# Antibody Fv substitutions against a gamma-butyrobetaine hydroxylase-like domain-containing protein

Target sequence, from Ferrovibrio sp.: MLLAMAAAAVQPDFSGADAPDEIILGDDGRRLELRFPDDAGLAVDADTLRAACRCAWCTKAKVEGAFPGGFSGLRITQIRPIGTYAVNLHFSDGHDRGVFPWSYLRQIAAPGG

Starting Fv sequence: VH: EVQLVESGGGLVQPGGSLRLSCAASGFDVDDYFIHWVRQAPGKGLEWVGWILASFGETDYADSVKGRFTISADTSKNTAYLQMNSLRAEDTAVYYCAREFQGLDYWGQGTLVTVSS VL: DIQMTQSPSSLSASVGDRVTITCRASQDIKNWLAWYQQKPGKAPKLLIYSASSLQSGVPSRFSGSGSGTDFTLTISSLQPEDFATYYCQQSYSLPLTFGQGTKVEIK

Computed backbone of the complex, before any changes:
């Protein structure tokens, strides 16, 4: 029941960060839906978010050529806010180190992004 | 175990520069917001700024913008505070702290004294 | 900037007393409020995050309550090791801001 938490909390203006009005977990955690004040709504599947993780372990794996070529069937199991400027996402594969600033989430969710 | 250790504090003249280090162990600095917080002698806590190293994002308090720069070297698992154009009011103990839920781990602090 | 105002600025209490410290935000910060304990010569230590969540390893005599603009830290039975200065801090918006501190002295 994390559906409205970010939207209720997230209208402070800090340094060009654009917080969403709503963060919704759809499709049994397989999809993150974002609603920003200026957008119709954006959606990103959990597999795409997992692939976009920039934590130290994922970054090292990408540099060393050991990062998986793709992910399939993942769910987001927890969204943990970090202040009003980012979220930490936990995935069903046990990966829980990823931090996703709002600007990064918008970038990942944008068409062509 | 999670640990943060500040170093690089000392005495500096007004207008001078100093670089502080925040060496982390037990976690990767890339995975967390790292904050700098200072405390002038006998005073309360003042937020200085933060970095999220994996994204190269930073932000600063107005009192230090344009003079202080926060950076990180992920190969050394260390964050830095570069302080330029120092003023007497910058005299404080400088702490680095990790943010997870709240500022859950702090270093011991390093003293910066700005005096003629 | 969001101003955080603590009350009282200092207090004296006996071991076993119930101690209450308040923190008021200059605007609604929902539950984005943390409490820290700082002993002389030491770094602050996180006690409470998200207004009421107890940090791991912190004794259960500490509790936090409130939302919006008015928050309270309670020590249900004061112990000798609780002599310290306590700070509230909001993380609702940047810049992060702290209250001015409340010094608790054991009588």
């Amino acid at each position: 029941m994390l559906l409205a938490m970010a939207a209720a909390a997230v209208q402070p203006d800090f340094s060009g960060a654009d917080a969403p009005d709503e963060i919704i977990l759809g499709d049994d955690g397989r999809r993150l839906e974002l609603r920003f004040p200026d957008d119709a709504g954006l959606a990103v599947d959990a597999d795409t978010l997992r692939a976009a993780c920039r934590c130290a372990w994922c970054t090292k794996a990408k540099v060393e050529g050991a990062f998986p070529g793709g992910f399939s069937g993942l769910r987001i199991t927890q969204i943990r806010p970090i202040g009003t400027y980012a979220v930490n996402l936990h995935f069903s594969d046990g990966h829980d180190r990823g931090v996703f600033p709002w600007s990064y989430l918008r970038q990942i969710a944008a068409p062509g992004g | 175990e999670v640990q943060l250790v500040e170093s690089g504090g000392g005495l500096v003249q007004p207008g001078g520069s100093l670089r502080l280090s925040c060496a982390a162990s037990g976690f990767d600095v890339d995975d967390y917001f790292i904050h700098w917080v200072r405390q002038a002698p006998g005073k309360g806590l003042e937020w200085v700024g933060w970095i999220l190293a994996s994204f190269g994002e930073t932000d600063y308090a107005d009192s230090v913008k344009g003079r202080f720069t926060i950076s990180a070297d992920t190969s050394k698992n260390t964050a830095y505070l570069q302080m330029n154009s120092l003023r007497a009011e910058d005299t404080a103990v400088y702490y680095c702290a990790r943010e997870f839920q709240g500022l859950d781990y702090w270093g011991q602090g390093t003293l910066v004294t700005v005096s003629s | 900037d969001i101003q955080m105002t603590q009350s009282p600025s200092s207090l004296s209490a006996s071991v076993g007393d119930r101690v209450t410290i308040t923190c008021r935000a200059s605007q609604d910060i929902k539950n984005w409020l943390a409490w820290y304990q700082q002993k002389p010569g030491k770094a602050p230590k996180l006690l409470i995050y998200s207004a009421s969540s107890l940090q791991s390893g912190v004794p259960s005599r500490f509790s936090g309550s409130g939302s919006g603009t008015d928050f309270t830290l309670t020590i249900s039975s004061l112990q000798p090791e609780d002599f310290a200065t306590y700070y509230c801090q909001q993380s609702y918006s940047l810049p992060l801001t702290f209250g001015q501190g409340t010094k608790v002295e054991i009588k």

The site centres on target strands carrying Ile82, Tyr85, Ala86, Val99 and Pro101. Heavy-chain CDR-H1 meets target Cys55, Ala56 and Arg97, while the light chain lies against the Gly83–Thr84 turn and Phe14. Numbering is sequential along each chain and follows no antibody scheme.

All structures and binding outcomes here are computational predictions, not measurements. Each trial is compared with the parent sequence, the best design up to that point.

## Trial 1: heavy-chain Phe33Gly

Phe33Gly is expected to reduce affinity. The parent's ring, in CDR-H1, rests on target Ile82, Tyr85 and Ala86, whereas the variant cannot be placed reliably on the target. Glycine probably leaves this hydrophobic patch uncovered and may also loosen the loop.

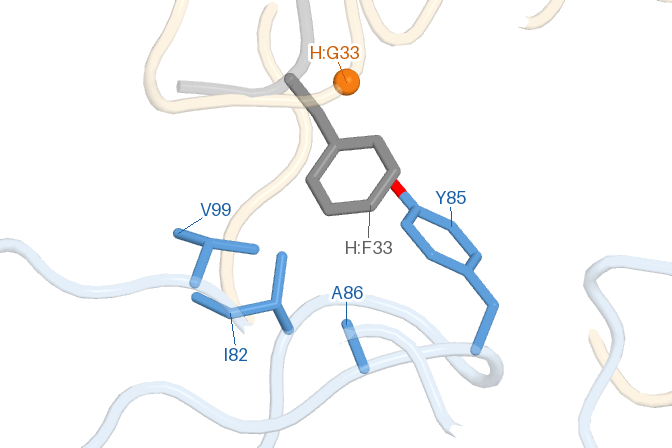
Heavy-chain Phe33Gly beside target Ile82, Tyr85, Ala86 and Val99, with the old side chain gray, the new one orange and target residues blue. The close-ups each come from a single predicted structure, whose polar contacts are dashed; a bond that most other predictions lack is treated as absent in the text.

## Trial 2: heavy-chain Asp31Trp

The modelled interface deteriorates sharply with Asp31Trp. The CDR-H1 aspartate lies against target Cys55, hydrogen-bonds to the Ala56 backbone and forms a salt bridge with Arg97. No dependable binding mode emerges with tryptophan, which cannot form the salt bridge and may be too bulky here.

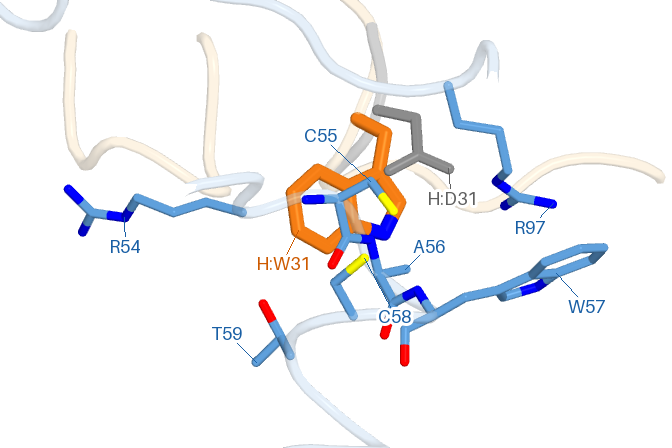
Heavy-chain Asp31Trp, overlaid on the parent pose, near target Cys55, Ala56 and Arg97.

## Trial 3: heavy-chain Phe33Val/Leu52Phe/Phe55Trp and light-chain Ser93Ala

These substitutions are expected to reduce affinity greatly. In the parent, heavy-chain Phe33 covers the target's Ile82 patch, Leu52 meets target Val99 and Pro101, and Phe55 meets Arg54, Pro101 and Tyr104. Light-chain Ser93 has no lasting contact. The variant's position is uncertain, perhaps because shrinking one hydrophobic side chain while enlarging two spoils the fit.

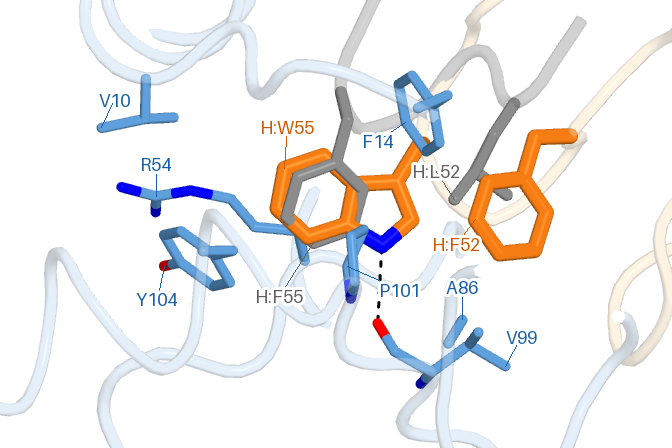
Heavy-chain Leu52Phe/Phe55Trp with target Phe14, Arg54, Val99, Pro101 and Tyr104.

## Trial 4: light-chain Ser93Tyr

Ser93Tyr leaves predicted affinity essentially unchanged. The CDR-L3 serine makes no regular contact, and tyrosine only grazes target Thr84, although the heavy-chain Phe100 backbone gains a hydrogen bond to target Arg80. The position appears peripheral, with room for a ring but little for it to cover.

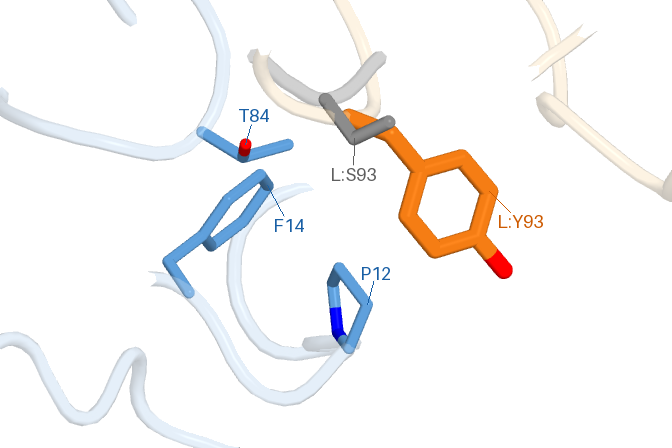
Light-chain Ser93Tyr near target Pro12, Phe14 and Thr84.

## Trial 5: heavy-chain Glu99Asp/Gln101Leu and light-chain Trp32Glu/Ser91Leu

With this combination, the modelled interface deteriorates. The parent's heavy-chain Glu99 contacts target Ile82 and hydrogen-bonds to Tyr85, and light-chain Trp32 covers target Pro81, Gly83 and Thr84. Heavy-chain Gln101 and light-chain Ser91 make only marginal contact. The variant has no well-defined placement. Shortening the acid or putting a charge against the uncharged target turn could be responsible, but these effects cannot be separated.

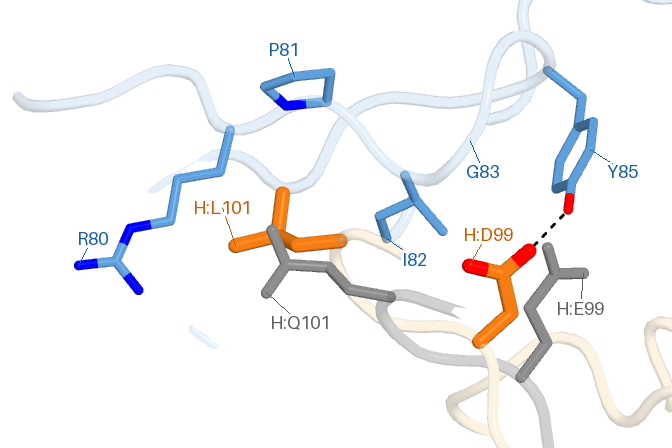
Heavy-chain Glu99Asp/Gln101Leu with target Arg80, Pro81, Ile82 and Tyr85.

## Trial 6: heavy-chain Leu103Phe

The modelled interface is about as good with Leu103Phe as without it. Neither side chain at this CDR-H3 position keeps contact with the target, so the added aromatic surface presumably has no partner there.

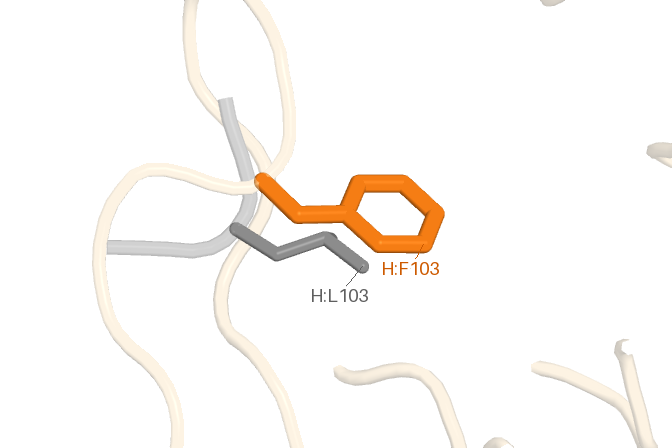
Heavy-chain Leu103Phe, with no target residue near enough to draw.

## Trial 7: light-chain Trp32Met

Trp32Met is expected to enhance affinity, and the variant becomes the parent sequence. The CDR-L1 methionine keeps tryptophan's contacts with target Gly83 and Thr84 but gives up Pro81. That loss does not itself explain the gain; a slimmer, flexible side chain may let the light chain settle more comfortably against the turn.

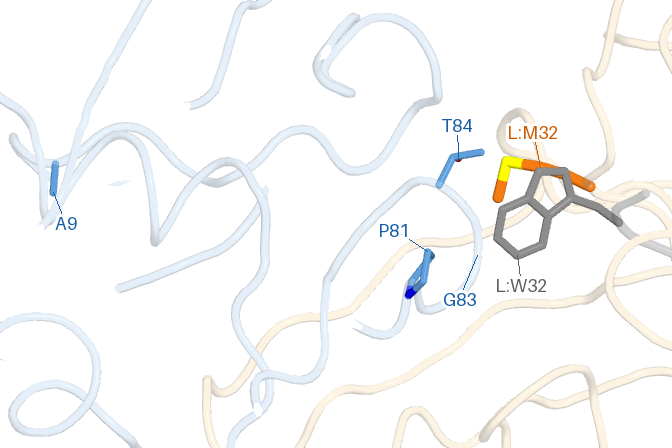
Light-chain Trp32Met beside target Pro81, Gly83 and Thr84.

## Trial 8: heavy-chain Asp30Phe/Phe33Trp/Phe55Asn and light-chain Tyr92Trp

A large reduction in affinity is expected from this set, and the variant's placement is unresolved. In the parent, heavy-chain Asp30 touches target Ala56, Phe33 and Phe55 cover the hydrophobic strands, and the light-chain Tyr92 backbone hydrogen-bonds to target Thr84. Crowding by the larger rings and loss of the Phe55 ring are both plausible causes.

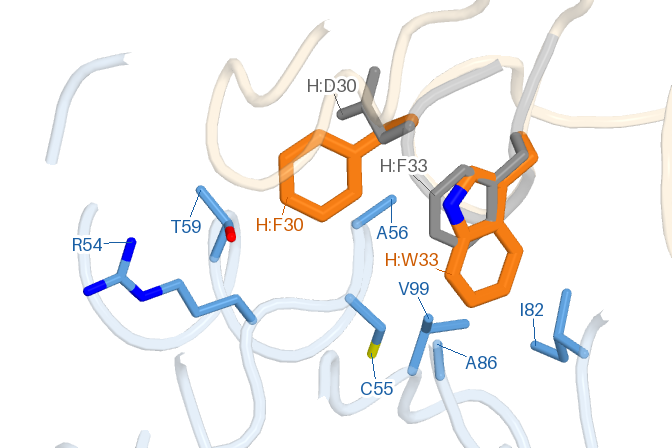
Heavy-chain Asp30Phe/Phe33Trp, overlaid on the parent pose, near target Ala56, Ile82, Ala86 and Val99.

## Trial 9: heavy-chain Asp31Ile and light-chain Asn31Ser/Ser91Thr/Tyr92Met

The modelled interface improves, and all four substitutions enter the parent sequence. Heavy-chain Ile31 packs against target Arg97, giving up aspartate's salt bridge and its contacts with Cys55 and Ala56, while heavy-chain Tyr32 gains a hydrogen bond to target Arg80.

Light-chain position 31 stays clear of the target, and Thr91 keeps serine's backbone hydrogen bond to target Thr84. Light-chain Met92 trades tyrosine's bond to Thr84 for packing on target Gly16 and Ala17, with a backbone-to-backbone hydrogen bond to Gly16. The broader footprint may help, but no single substitution can be credited.

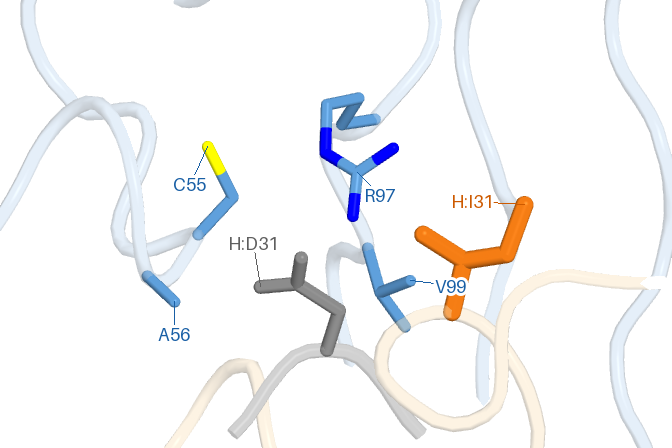
Heavy-chain Asp31Ile with target Cys55, Ala56, Arg97 and Val99.

## Trial 10: heavy-chain Gln101Tyr

Gln101Tyr is expected to reduce affinity. The CDR-H3 tyrosine packs on target Pro81, which glutamine only brushes, and heavy-chain Ile31 and Tyr32 gain contacts with target Arg80. However, heavy-chain Tyr32, Phe55 and Glu57 lose target Ile82, Tyr104 and Phe14, respectively. The ring seems to gain contact at one edge at the expense of hydrophobic packing elsewhere.

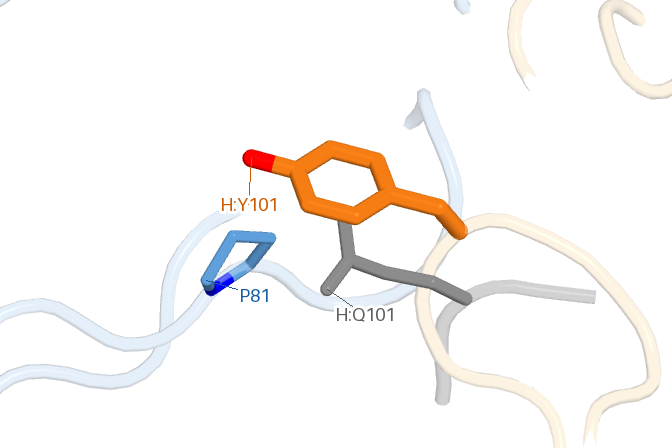
Heavy-chain Gln101Tyr beside target Pro81.

## Trial 11: heavy-chain Ile31Asp/Glu57Asp and light-chain Met32Trp/Thr91Ser

The modelled interface deteriorates markedly, and the Fv shifts on the target. Three of these substitutions restore starting residues. Heavy-chain Asp31 recovers its bonds to target Ala56 and Arg97, but heavy-chain Asp30 loses its own Arg97 salt bridge and Tyr32 loses target Arg80 and Ile82. The shorter heavy-chain Asp57 no longer reaches target Pro12 or Phe14.

Light-chain Trp32 gains target Asp13, Pro81 and Gly83 but leaves Gly16, and light-chain Ser91 lacks the hydrogen bond to target Thr84. The recovered contacts apparently do not compensate for the rearrangement.

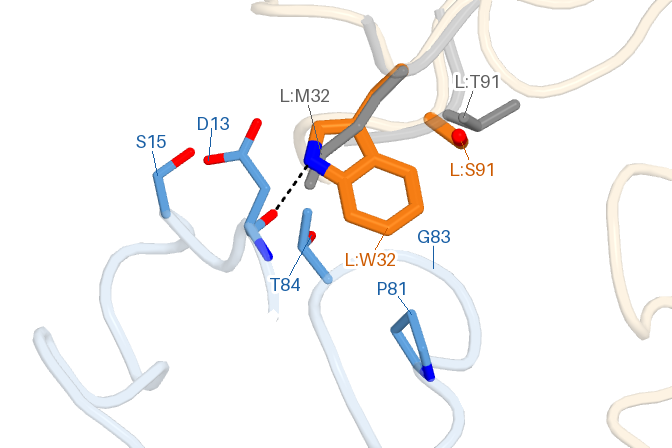
Light-chain Met32Trp/Thr91Ser, with the parent overlaid on the variant pose, near target Asp13, Pro81, Gly83 and Thr84.

## Trial 12: heavy-chain Phe55Asn/Glu99Asp and light-chain Thr91Leu/Met92Tyr

Together these are expected to reduce affinity substantially. Heavy-chain Asn55 keeps target Arg54 but loses Pro12, Pro101 and Tyr104. Heavy-chain Asp99 still hydrogen-bonds to target Tyr85 but leaves Gly83, and heavy-chain Phe100 loses target Pro81. Light-chain Leu91 and Tyr92 preserve the backbone bonds to target Thr84 and Gly16, with Tyr92 adding one to Ala17. Lost hydrophobic cover at heavy-chain position 55 is a likely contributor, though it is not tested alone.

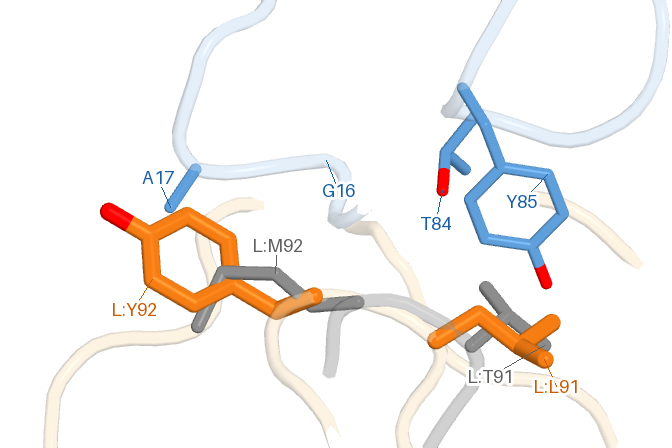
Light-chain Thr91Leu/Met92Tyr with target Gly16, Ala17, Thr84 and Tyr85.

## Trial 13: heavy-chain Phe33Ile/Glu57Phe and light-chain Met92Asp/Leu96Met

Here the modelled interface deteriorates severely. Heavy-chain Phe57 spreads across target residues Ala9 to Pro12 and Phe14, and light-chain Met96 closes on target Tyr85. However, heavy-chain Ile33 loses target Phe14 and Ala86, and heavy-chain Glu99 loses its hydrogen bond to Tyr85. Light-chain Asp92 only skims the target, without methionine's bond to Gly16. Extra contact near the target's N-terminus seems a poor exchange for these anchors.

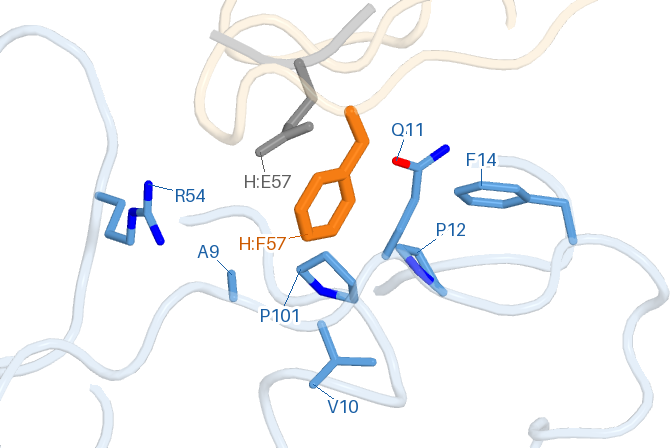
Heavy-chain Glu57Phe with target Ala9, Val10, Gln11, Pro12 and Phe14.

## Trial 14: heavy-chain Ser54Glu

A reduction in affinity is expected for Ser54Glu. The CDR-H2 serine touches target Cys55, and glutamate also reaches Arg97 and Val99, though without forming a salt bridge. Heavy-chain Phe100 meanwhile loses its packing on target Arg80 and Ile82. An unpaired charge beside hydrophobic Val99 may be costly, and the longer side chain may disturb the seating of the Fv.

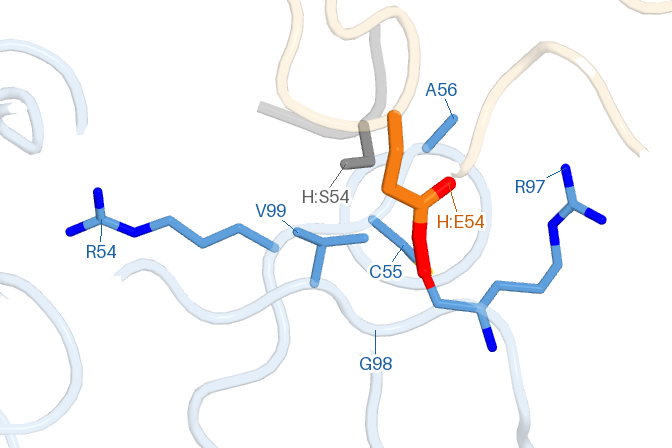
Heavy-chain Ser54Glu near target Cys55, Arg97 and Val99.

## Trial 15: heavy-chain Ile31Val

With Ile31Val the modelled interface improves, and valine is carried into the parent sequence. It keeps isoleucine's packing on target Arg97 and adds Asn88, while heavy-chain framework residue Thr74 gains contact with target Ala56. Removing one methylene group probably lets CDR-H1 sit closer, consistent with the poor result for tryptophan here.

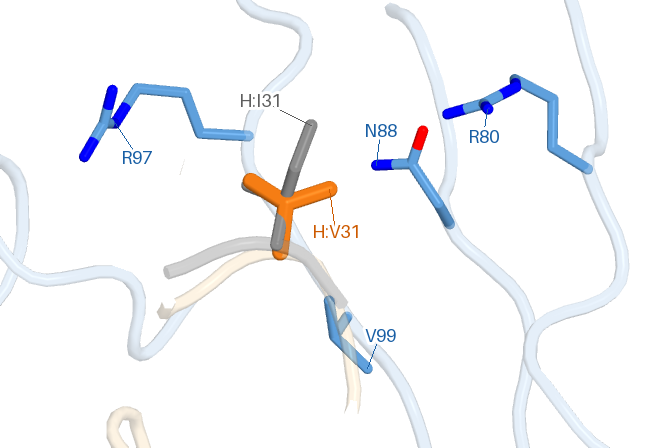
Heavy-chain Ile31Val with target Arg80, Asn88, Arg97 and Val99.

## Trial 16: heavy-chain Leu103Phe

On the current parent sequence, Leu103Phe again has no appreciable effect on predicted affinity. Both side chains remain away from the target, and leucine is retained.

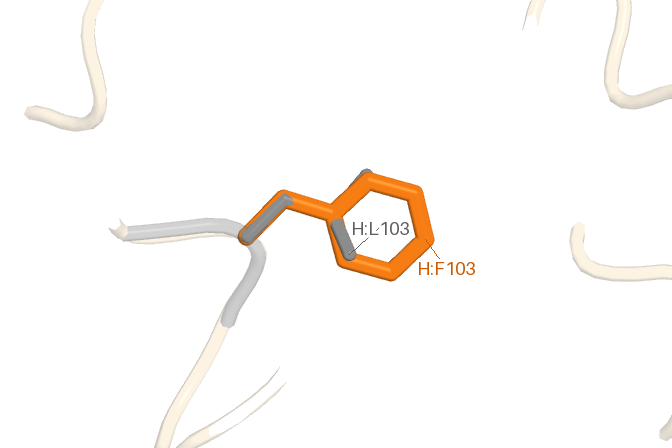
Heavy-chain Leu103Phe, with no target residue within drawing range.

## Trial 17: heavy-chain Glu57Val

Glu57Val leaves the modelled interface at about the same level and is not adopted. Like glutamate, the CDR-H2 valine packs on target Phe14, and it also reaches Gln11. This suggests that the position contributes through packing and does not need its charge.

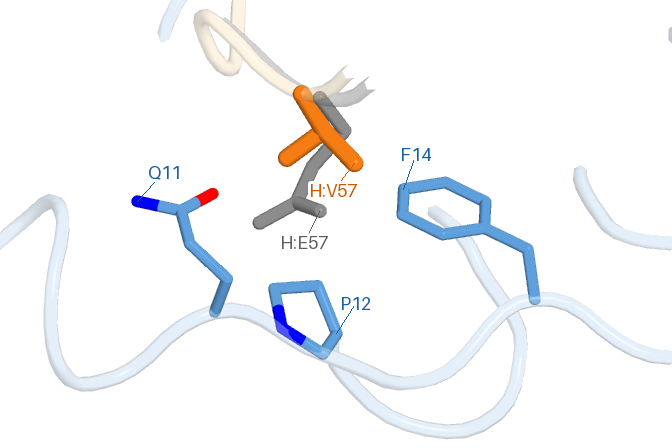
Heavy-chain Glu57Val beside target Gln11, Pro12 and Phe14.

## Final design

The best design is that of trial 15, carrying heavy-chain Asp31Val and light-chain Asn31Ser/Trp32Met/Ser91Thr/Tyr92Met relative to the start. Its interface is confidently modelled, and it is expected to have much higher affinity than the starting Fv.

Final Fv sequence: VH: EVQLVESGGGLVQPGGSLRLSCAASGFDVDVYFIHWVRQAPGKGLEWVGWILASFGETDYADSVKGRFTISADTSKNTAYLQMNSLRAEDTAVYYCAREFQGLDYWGQGTLVTVSS VL: DIQMTQSPSSLSASVGDRVTITCRASQDIKSMLAWYQQKPGKAPKLLIYSASSLQSGVPSRFSGSGSGTDFTLTISSLQPEDFATYYCQQTMSLPLTFGQGTKVEIK

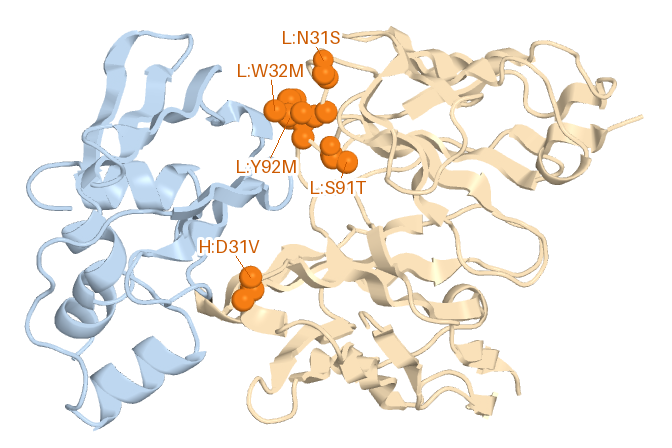
The final complex, with the target pale blue, the Fv pale orange and side chains that differ from the start as orange spheres.

## What the target wants from a binder

The predictions favor a hydrophobic, largely aromatic centre. Heavy-chain Phe33 covers target Phe14, Ile82, Tyr85 and Ala86, with heavy-chain Trp50 and Leu52 alongside. Heavy-chain Phe55 covers target Pro101 and Tyr104, and heavy-chain Phe100 lies along target Arg80 to Ile82. Every variant replacing Phe33 or Phe55 fares worse, although only Phe33Gly is tested alone.

Around this centre, the models favor heavy-chain Glu99 hydrogen-bonded to target Tyr85 and heavy-chain Tyr32 to target Arg80. Target Arg97 pairs with heavy-chain Asp28 and Asp30, while heavy-chain position 31 does best with a small, branched hydrophobic side chain. On the light chain, flexible methionine is preferred to tryptophan at position 32, and Thr91 and Met92, adopted as part of a group, hold target Thr84 and Gly16 through backbone bonds.

The predictions disfavor large rings at heavy-chain positions 31 and 101, glutamate at heavy-chain position 54, and peripheral contacts gained at the expense of central ones. The single substitutions tried at heavy-chain positions 57 and 103 and light-chain position 93 offer no clear predicted benefit.